# A nanobody against an EthD domain-containing protein

The target is an EthD domain-containing protein from Fonsecaea.

Target sequence: MTVTQVYVLYKAPHLTADQFKHHYETSHAPLVRELVGDKAELPLLYKRHYVVKQGDAPPAPGVASVDFDAITTLVFRDQAAADKFAEVITRPGNKERAEADSAKFLDLSRGGAVLVETSEKF

Starting nanobody, numbered sequentially along the chain: QVQLVESGGGLVQAGGSLRLSCAASGSISSFARVGWYRQAPGKQRELVAAITGYPFTHYADSVKGRFTLSRDNAKNTVYLQMNSLKPEDTAVYYCNVVNRGSYWGQGTQVTVSS

Computed backbone of the complex, before any changes:
Amino acid sequence: MTVTQVYVLYKAPHLTADQFKHHYETSHAPLVRELVGDKAELPLLYKRHYVVKQGDAPPAPGVASVDFDAITTLVFRDQAAADKFAEVITRPGNKERAEADSAKFLDLSRGGAVLVETSEKF
Amino acid sequence: QVQLVESGGGLVQAGGSLRLSCAASGSISSFARVGWYRQAPGKQRELVAAITGYPFTHYADSVKGRFTLSRDNAKNTVYLQMNSLKPEDTAVYYCNVVNRGSYWGQGTQVTVSS
Repeated sequence: MTVTQVYVLYKAPHLTADQFKHHYETSHAPLVRELVGDKAELPLLYKRHYVVKQGDAPPAPGVASVDFDAITTLVFRDQAAADKFAEVITRPGNKERAEADSAKFLDLSRGGAVLVETSEKF
Repeated sequence: QVQLVESGGGLVQAGGSLRLSCAASGSISSFARVGWYRQAPGKQRELVAAITGYPFTHYADSVKGRFTLSRDNAKNTVYLQMNSLKPEDTAVYYCNVVNRGSYWGQGTQVTVSS
């Protein structure tokens, strides 16, 4: 059974949305690929969904505000694949590089993993 | 199933430090939420600090800058370093892991005397 992991992400406060997306696409995602190398299976899916901002208009009364900047979805073949991927990323050396790059574009005090149940049937 | 055992609580003077440990019986996924909650007498259990999926970490405002949450995956252990302790930090501290289920330790008492 596949394993789905979902992250809710907030950009670092000093970045624009475009700078956030640029860093994620050109630095962080390639770094994750590099750190994994051939040591673990790549996820079946690694999608980054960026929230489209509609300017500075306040939210309509009674509507909960959406203030995160992106959702990332990873899908793994099974739990063992997900665990191995995480183990490789968190090895000494890899961990420091991943954390340093994350701090450049993420507000690590907000968001994080969202535990989900996944349903695909119609 | 994961079994969680807390240790490191005790009595300490205000301004002092304690380090809490939470040993897990098995491997904890880096995706799992791990952290510490506390409950003072007559109050509801409140979040102190959590790793909300590597590498994201959240601290309650009341402990930010004084407490540091860390994790040693090789030892399956989560740590809470508590510095500059105040009497209002007095509580039973519980380790929590959330993955496909929610798992709690039995708690360790921290008492900060003025």

The structures and effects on binding described here are a model's predictions, presumably reasonable but not measured.

## F56->L

The first candidate carries F56->L in the nanobody's CDR2, and its predicted affinity is lower than that of the starting design. Leucine keeps the position hydrophobic but gives up the flat aromatic ring. Neither design can be placed reliably on the target, so no particular contact explains the loss. The starting design serves as the current lead.

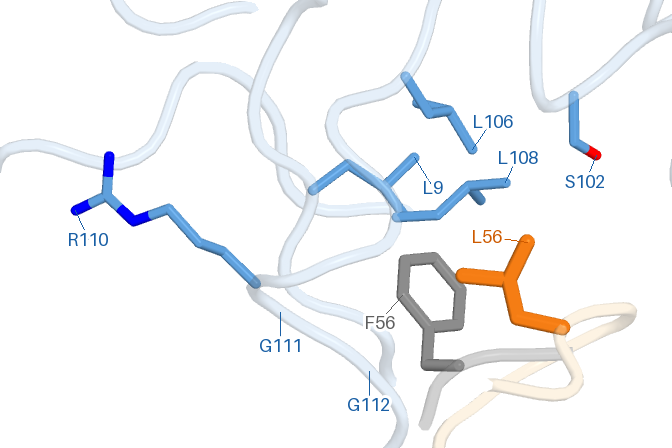
F56->L near target L9, L106 and L108, with the old side chain in gray, the new one in orange and target residues in blue. These views use one predicted model apiece and draw its polar contacts as dashes; the text counts only contacts that most of the models share.

## R100->H

R100->H, in CDR3, leaves predicted affinity about the same. A long, positively charged side chain becomes a shorter, mostly neutral ring, and the binding mode stays unresolved. The mutation is not kept.

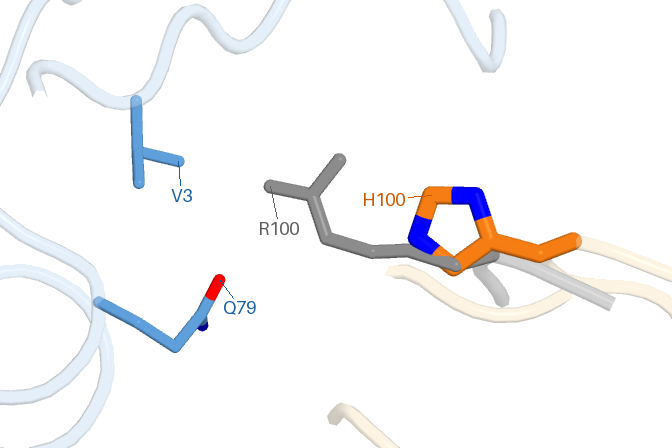
R100->H with target V3 and Q79.

## F31->R

In CDR1, F31->R is expected to hurt binding, and it is dropped. Arginine's charge is costly to bury, which could matter if this position faces a nonpolar surface. With the docking uncertain before and after, that is only a guess.

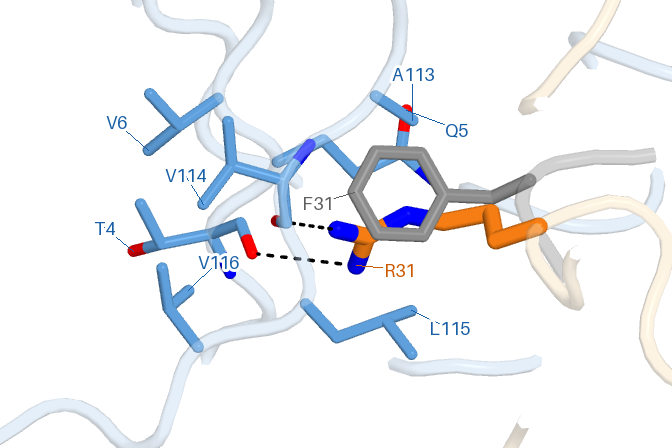
F31->R beside target Q5, A113, V114 and L115.

## S30->D

One residue earlier in CDR1, S30->D makes no real difference to predicted affinity. Adding a negative charge does not settle the nanobody on the target, and the current lead keeps its serine.

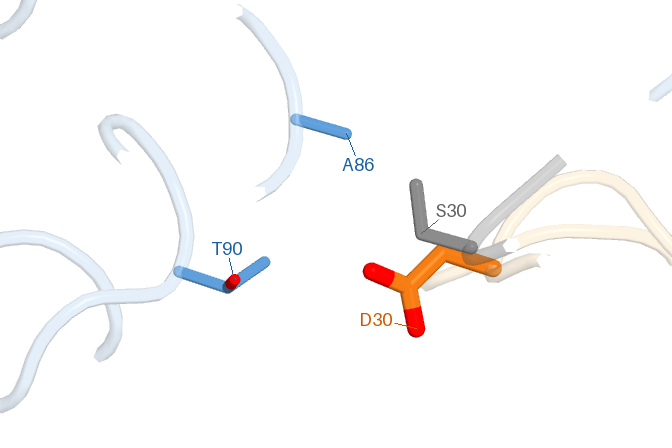
S30->D with target A86 and T90.

## F56->H

Predicted affinity is lower with F56->H. Histidine retains an aromatic ring at this CDR2 position, though a smaller and more polar one. Taken with the leucine result, this suggests that both the shape and the hydrophobicity of phenylalanine matter, although there is no trustworthy interface to check that against. F56 stays.

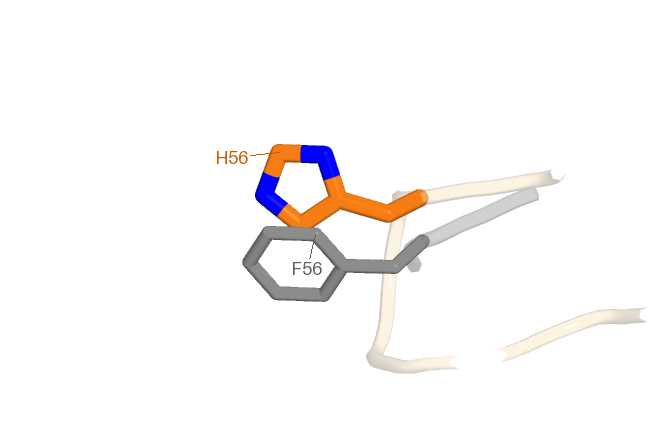
F56->H, with the old binder laid onto the new pose and no target residue close enough to be drawn.

## F31->G

F31->G removes the CDR1 side chain altogether, and predicted affinity is essentially unchanged. The nanobody's placement remains ambiguous. The phenyl ring apparently contributes little, but deleting it gains nothing, so the current lead stands.

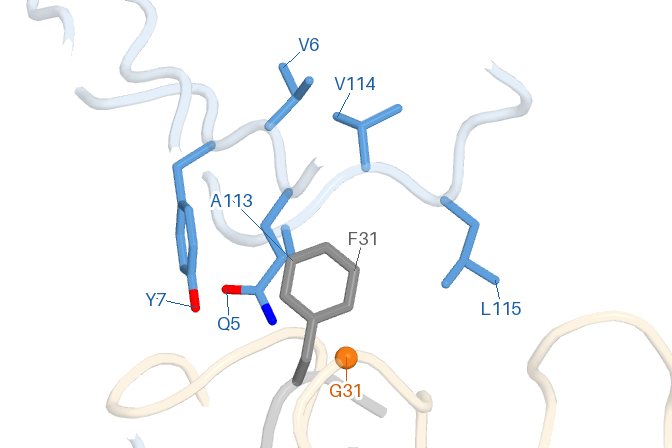
F31->G near target Q5, Y7, A113 and V114.

## N99->I

The CDR3 mutation N99->I is expected to hurt. It exchanges a polar amide for a branched hydrocarbon, which might disturb the loop's own conformation. Neither model offers dependable contacts to explain the result, and N99 is retained.

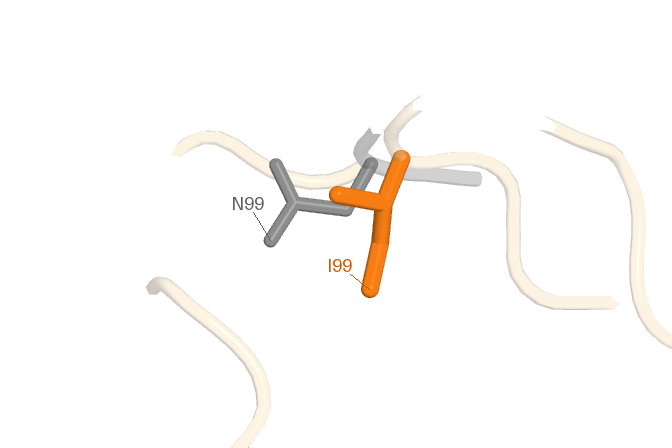
N99->I, with no target residue close enough to be drawn.

## Y54->S

With Y54->S in CDR2, predicted affinity stays roughly level. Serine preserves a hydroxyl group while shedding the ring, and the model still cannot decide how the proteins meet. The candidate is set aside.

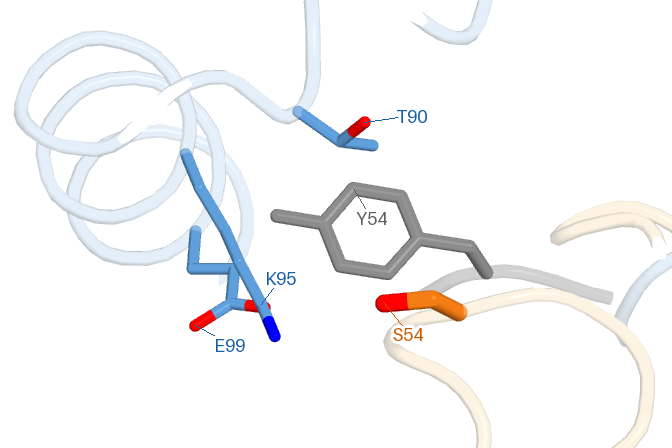
Y54->S with target T90, K95 and E99.

## Y54->I

At the same position, Y54->I gives lower predicted affinity. Size alone is an unlikely cause, since the smaller serine is tolerated. Losing the hydroxyl or branching close to the backbone could be responsible, but the orientation is too uncertain to tell. The tyrosine remains.

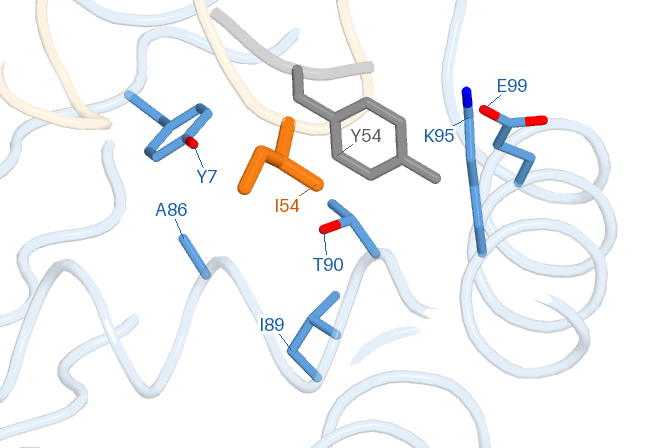
Y54->I among target Y7, A86, I89 and T90.

## F31->S

F31->S is expected to neither help nor hurt. Like glycine, a small polar residue at this CDR1 position leaves the complex poorly defined, and it is not adopted.

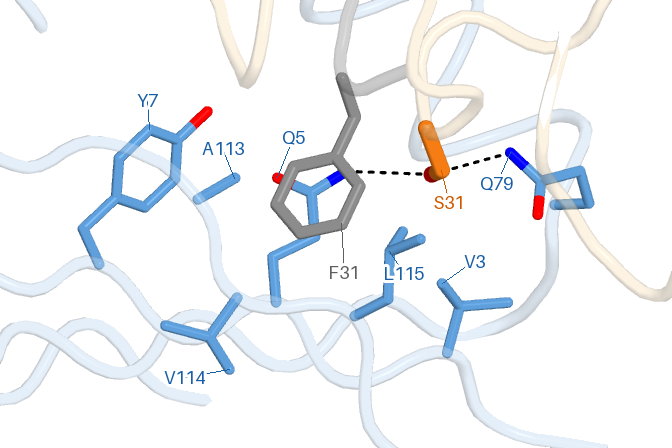
F31->S near target Q5, Y7, A113 and L115.

## S29->R

Predicted affinity hardly moves with S29->R. A positive charge in this part of CDR1 does no more to fix the binding mode than the negative one at position 30. The current lead is still the starting design.

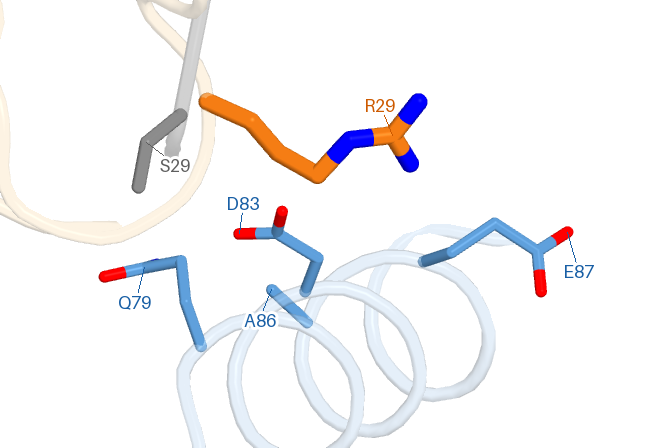
S29->R with target Q79, D83, A86 and E87.

## F31->I

F31->I gives higher predicted affinity. Where the phenylalanine design has no reliable placement, this one docks convincingly, with CDR1 residue I31 resting against Q5, Y7 and A113 on the target's strands.

The likely explanation is that this surface suits a compact hydrophobic side chain. Glycine and serine would offer too little to pack, phenylalanine may be the wrong shape, and arginine would bring a charge into the contact. This candidate becomes the current lead.

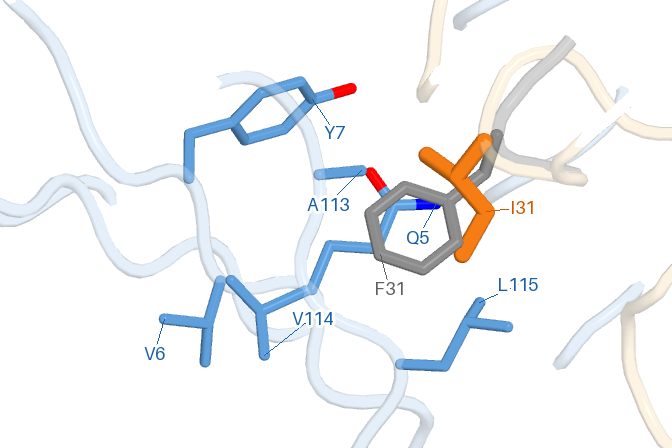
F31->I against target Q5, Y7, A113 and V114.

## F56->Y

Added to the I31 design, F56->Y is expected to hurt. In the current lead, the nanobody's F56 lies against target Y7, L9 and G112 on the strands and L106, L108 and G111 in the adjoining loop. With tyrosine, the model loses its confidence in the docking.

That patch is largely nonpolar, so the extra hydroxyl may lack room or a hydrogen-bond partner. A preference for a full-sized, nonpolar ring would also fit the leucine and histidine results, though those come from the starting design. F56 is kept.

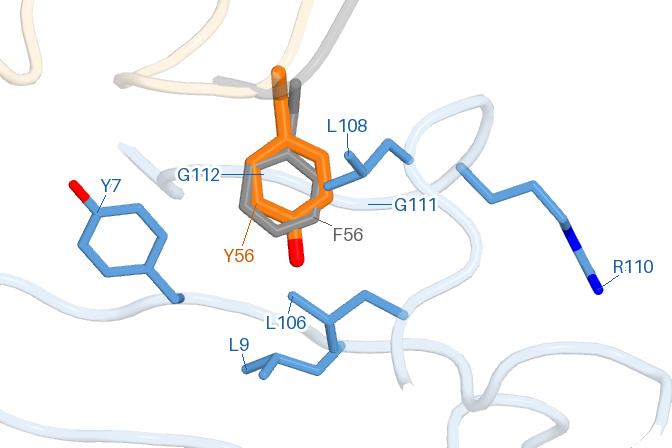
F56->Y with target Y7, L9, L106, L108, G111 and G112.

## R100->Q

R100->Q has no appreciable effect on predicted affinity. Neither arginine nor glutamine makes a persistent contact with the target from this CDR3 position, which is consistent with the neutral histidine result. The current lead keeps R100.

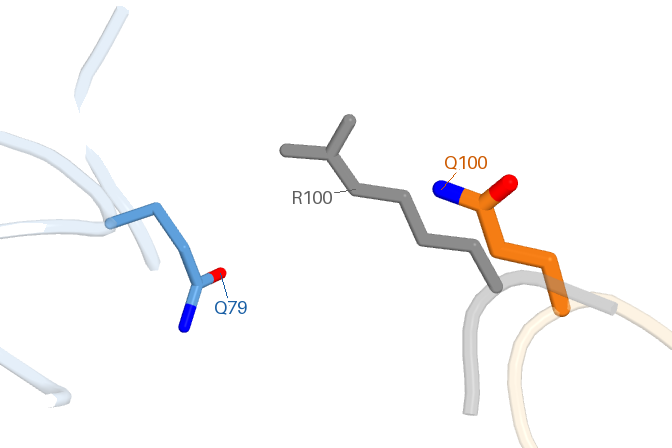
R100->Q with target Q79.

## T52->F

In CDR2, T52->F is expected to help. The threonine hydrogen-bonds to the backbone of target G111, and its main chain pairs with that of target A113. Phenylalanine gives up the G111 bond and preserves the main-chain pairing. Nearby, the nanobody's H58 comes into contact with target S109.

The threonine's bond is evidently dispensable. A large hydrophobic ring may help CDR2 sit against the target, though the contact changes only partly explain the gain. The current lead now carries I31 and F52.

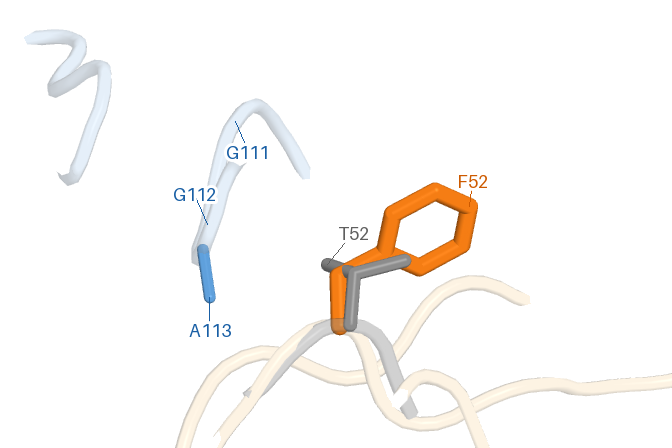
T52->F beside target G111, G112 and A113.

## P55->I

Predicted affinity is higher with P55->I, also in CDR2. The proline touches L108 in the target's loop, whereas isoleucine reaches I89 and A98 on its helices, and the nanobody shifts on the surface.

In the new arrangement, the nanobody's I31 picks up target V114, and its R33 hydrogen-bonds to the backbone of target L108 and S109. In exchange, F52 loses its main-chain bond with target A113, while Y54 loses its packing against target T90 and its hydrogen bond to the backbone of target K95.

Isoleucine suits the hydrophobic helical patch, and removing proline frees the CDR2 backbone. Either could drive the shift, so the gain probably reflects the rearranged interface as a whole. I55 joins I31 and F52 in the current lead.

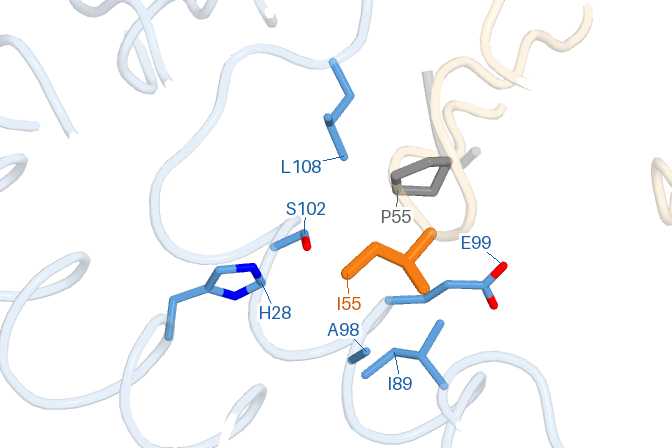
P55->I among target I89, A98, E99, S102 and L108.

## F52->Y

F52->Y gives much lower predicted affinity. In the current lead, the F52 ring of CDR2 nestles against target Y7, L9, L108, G111 and G112, covering much of the patch that F56 occupied earlier. With tyrosine there, no credible binding mode survives.

Glycines allow a ring to lie close to the target's backbone, probably leaving little space for a hydroxyl at its tip. The smaller threonine is polar too, but would not reach as far. The mutation is rejected.

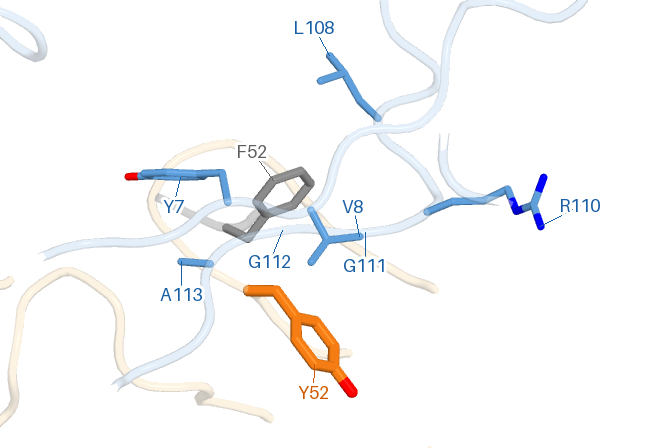
F52->Y with target Y7, L108, R110, G111 and G112.

## The final design and what the target favors

The best design is F31->I + T52->F + P55->I. Its predicted affinity is far higher than that of the starting nanobody, and its interface is modelled with confidence.

Final sequence: QVQLVESGGGLVQAGGSLRLSCAASGSISSIARVGWYRQAPGKQRELVAAIFGYIFTHYADSVKGRFTLSRDNAKNTVYLQMNSLKPEDTAVYYCNVVNRGSYWGQGTQVTVSS

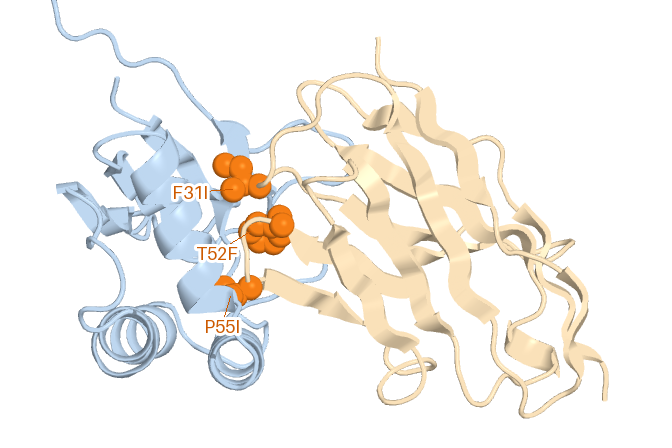
The whole final complex, with the target in pale blue, the nanobody in pale orange and the side chains that differ from the start as orange spheres.

The predictions favor a hydrophobic interface carried by CDR1 and CDR2. At its center are phenylalanines at nanobody positions 52 and 56. F52 covers target Y7, L9, L108, G111 and G112, and F56 meets target Y7, S102, L106 and L108. Branched aliphatic side chains suit the flanks, with I31 on target Q5, A113, V114 and L115, and I55 on target I89 and A98.

Polar contacts complete the modelled interface. The nanobody's R33 hydrogen-bonds along the target backbone from L108 to G111 and leans on R110. Y54 hydrogen-bonds to target Q5 and packs against F85 and A86, while T57 hydrogen-bonds to target E99. H58 touches target L108 and S109, and framework L47 also meets S109. These residues are not varied in the final arrangement, so their importance is inferred from the structure.

The predictions argue against tyrosine at 56 and especially at 52. In the starting design they also disfavor leucine or histidine at 56, arginine at 31, and isoleucine at 54 or 99. The substitutions tried at 29, 30 and 100 bring no expected benefit. Above all, the target appears to want closely fitting nonpolar side chains on its strands and the neighboring loop, with hydrogen bonds around them.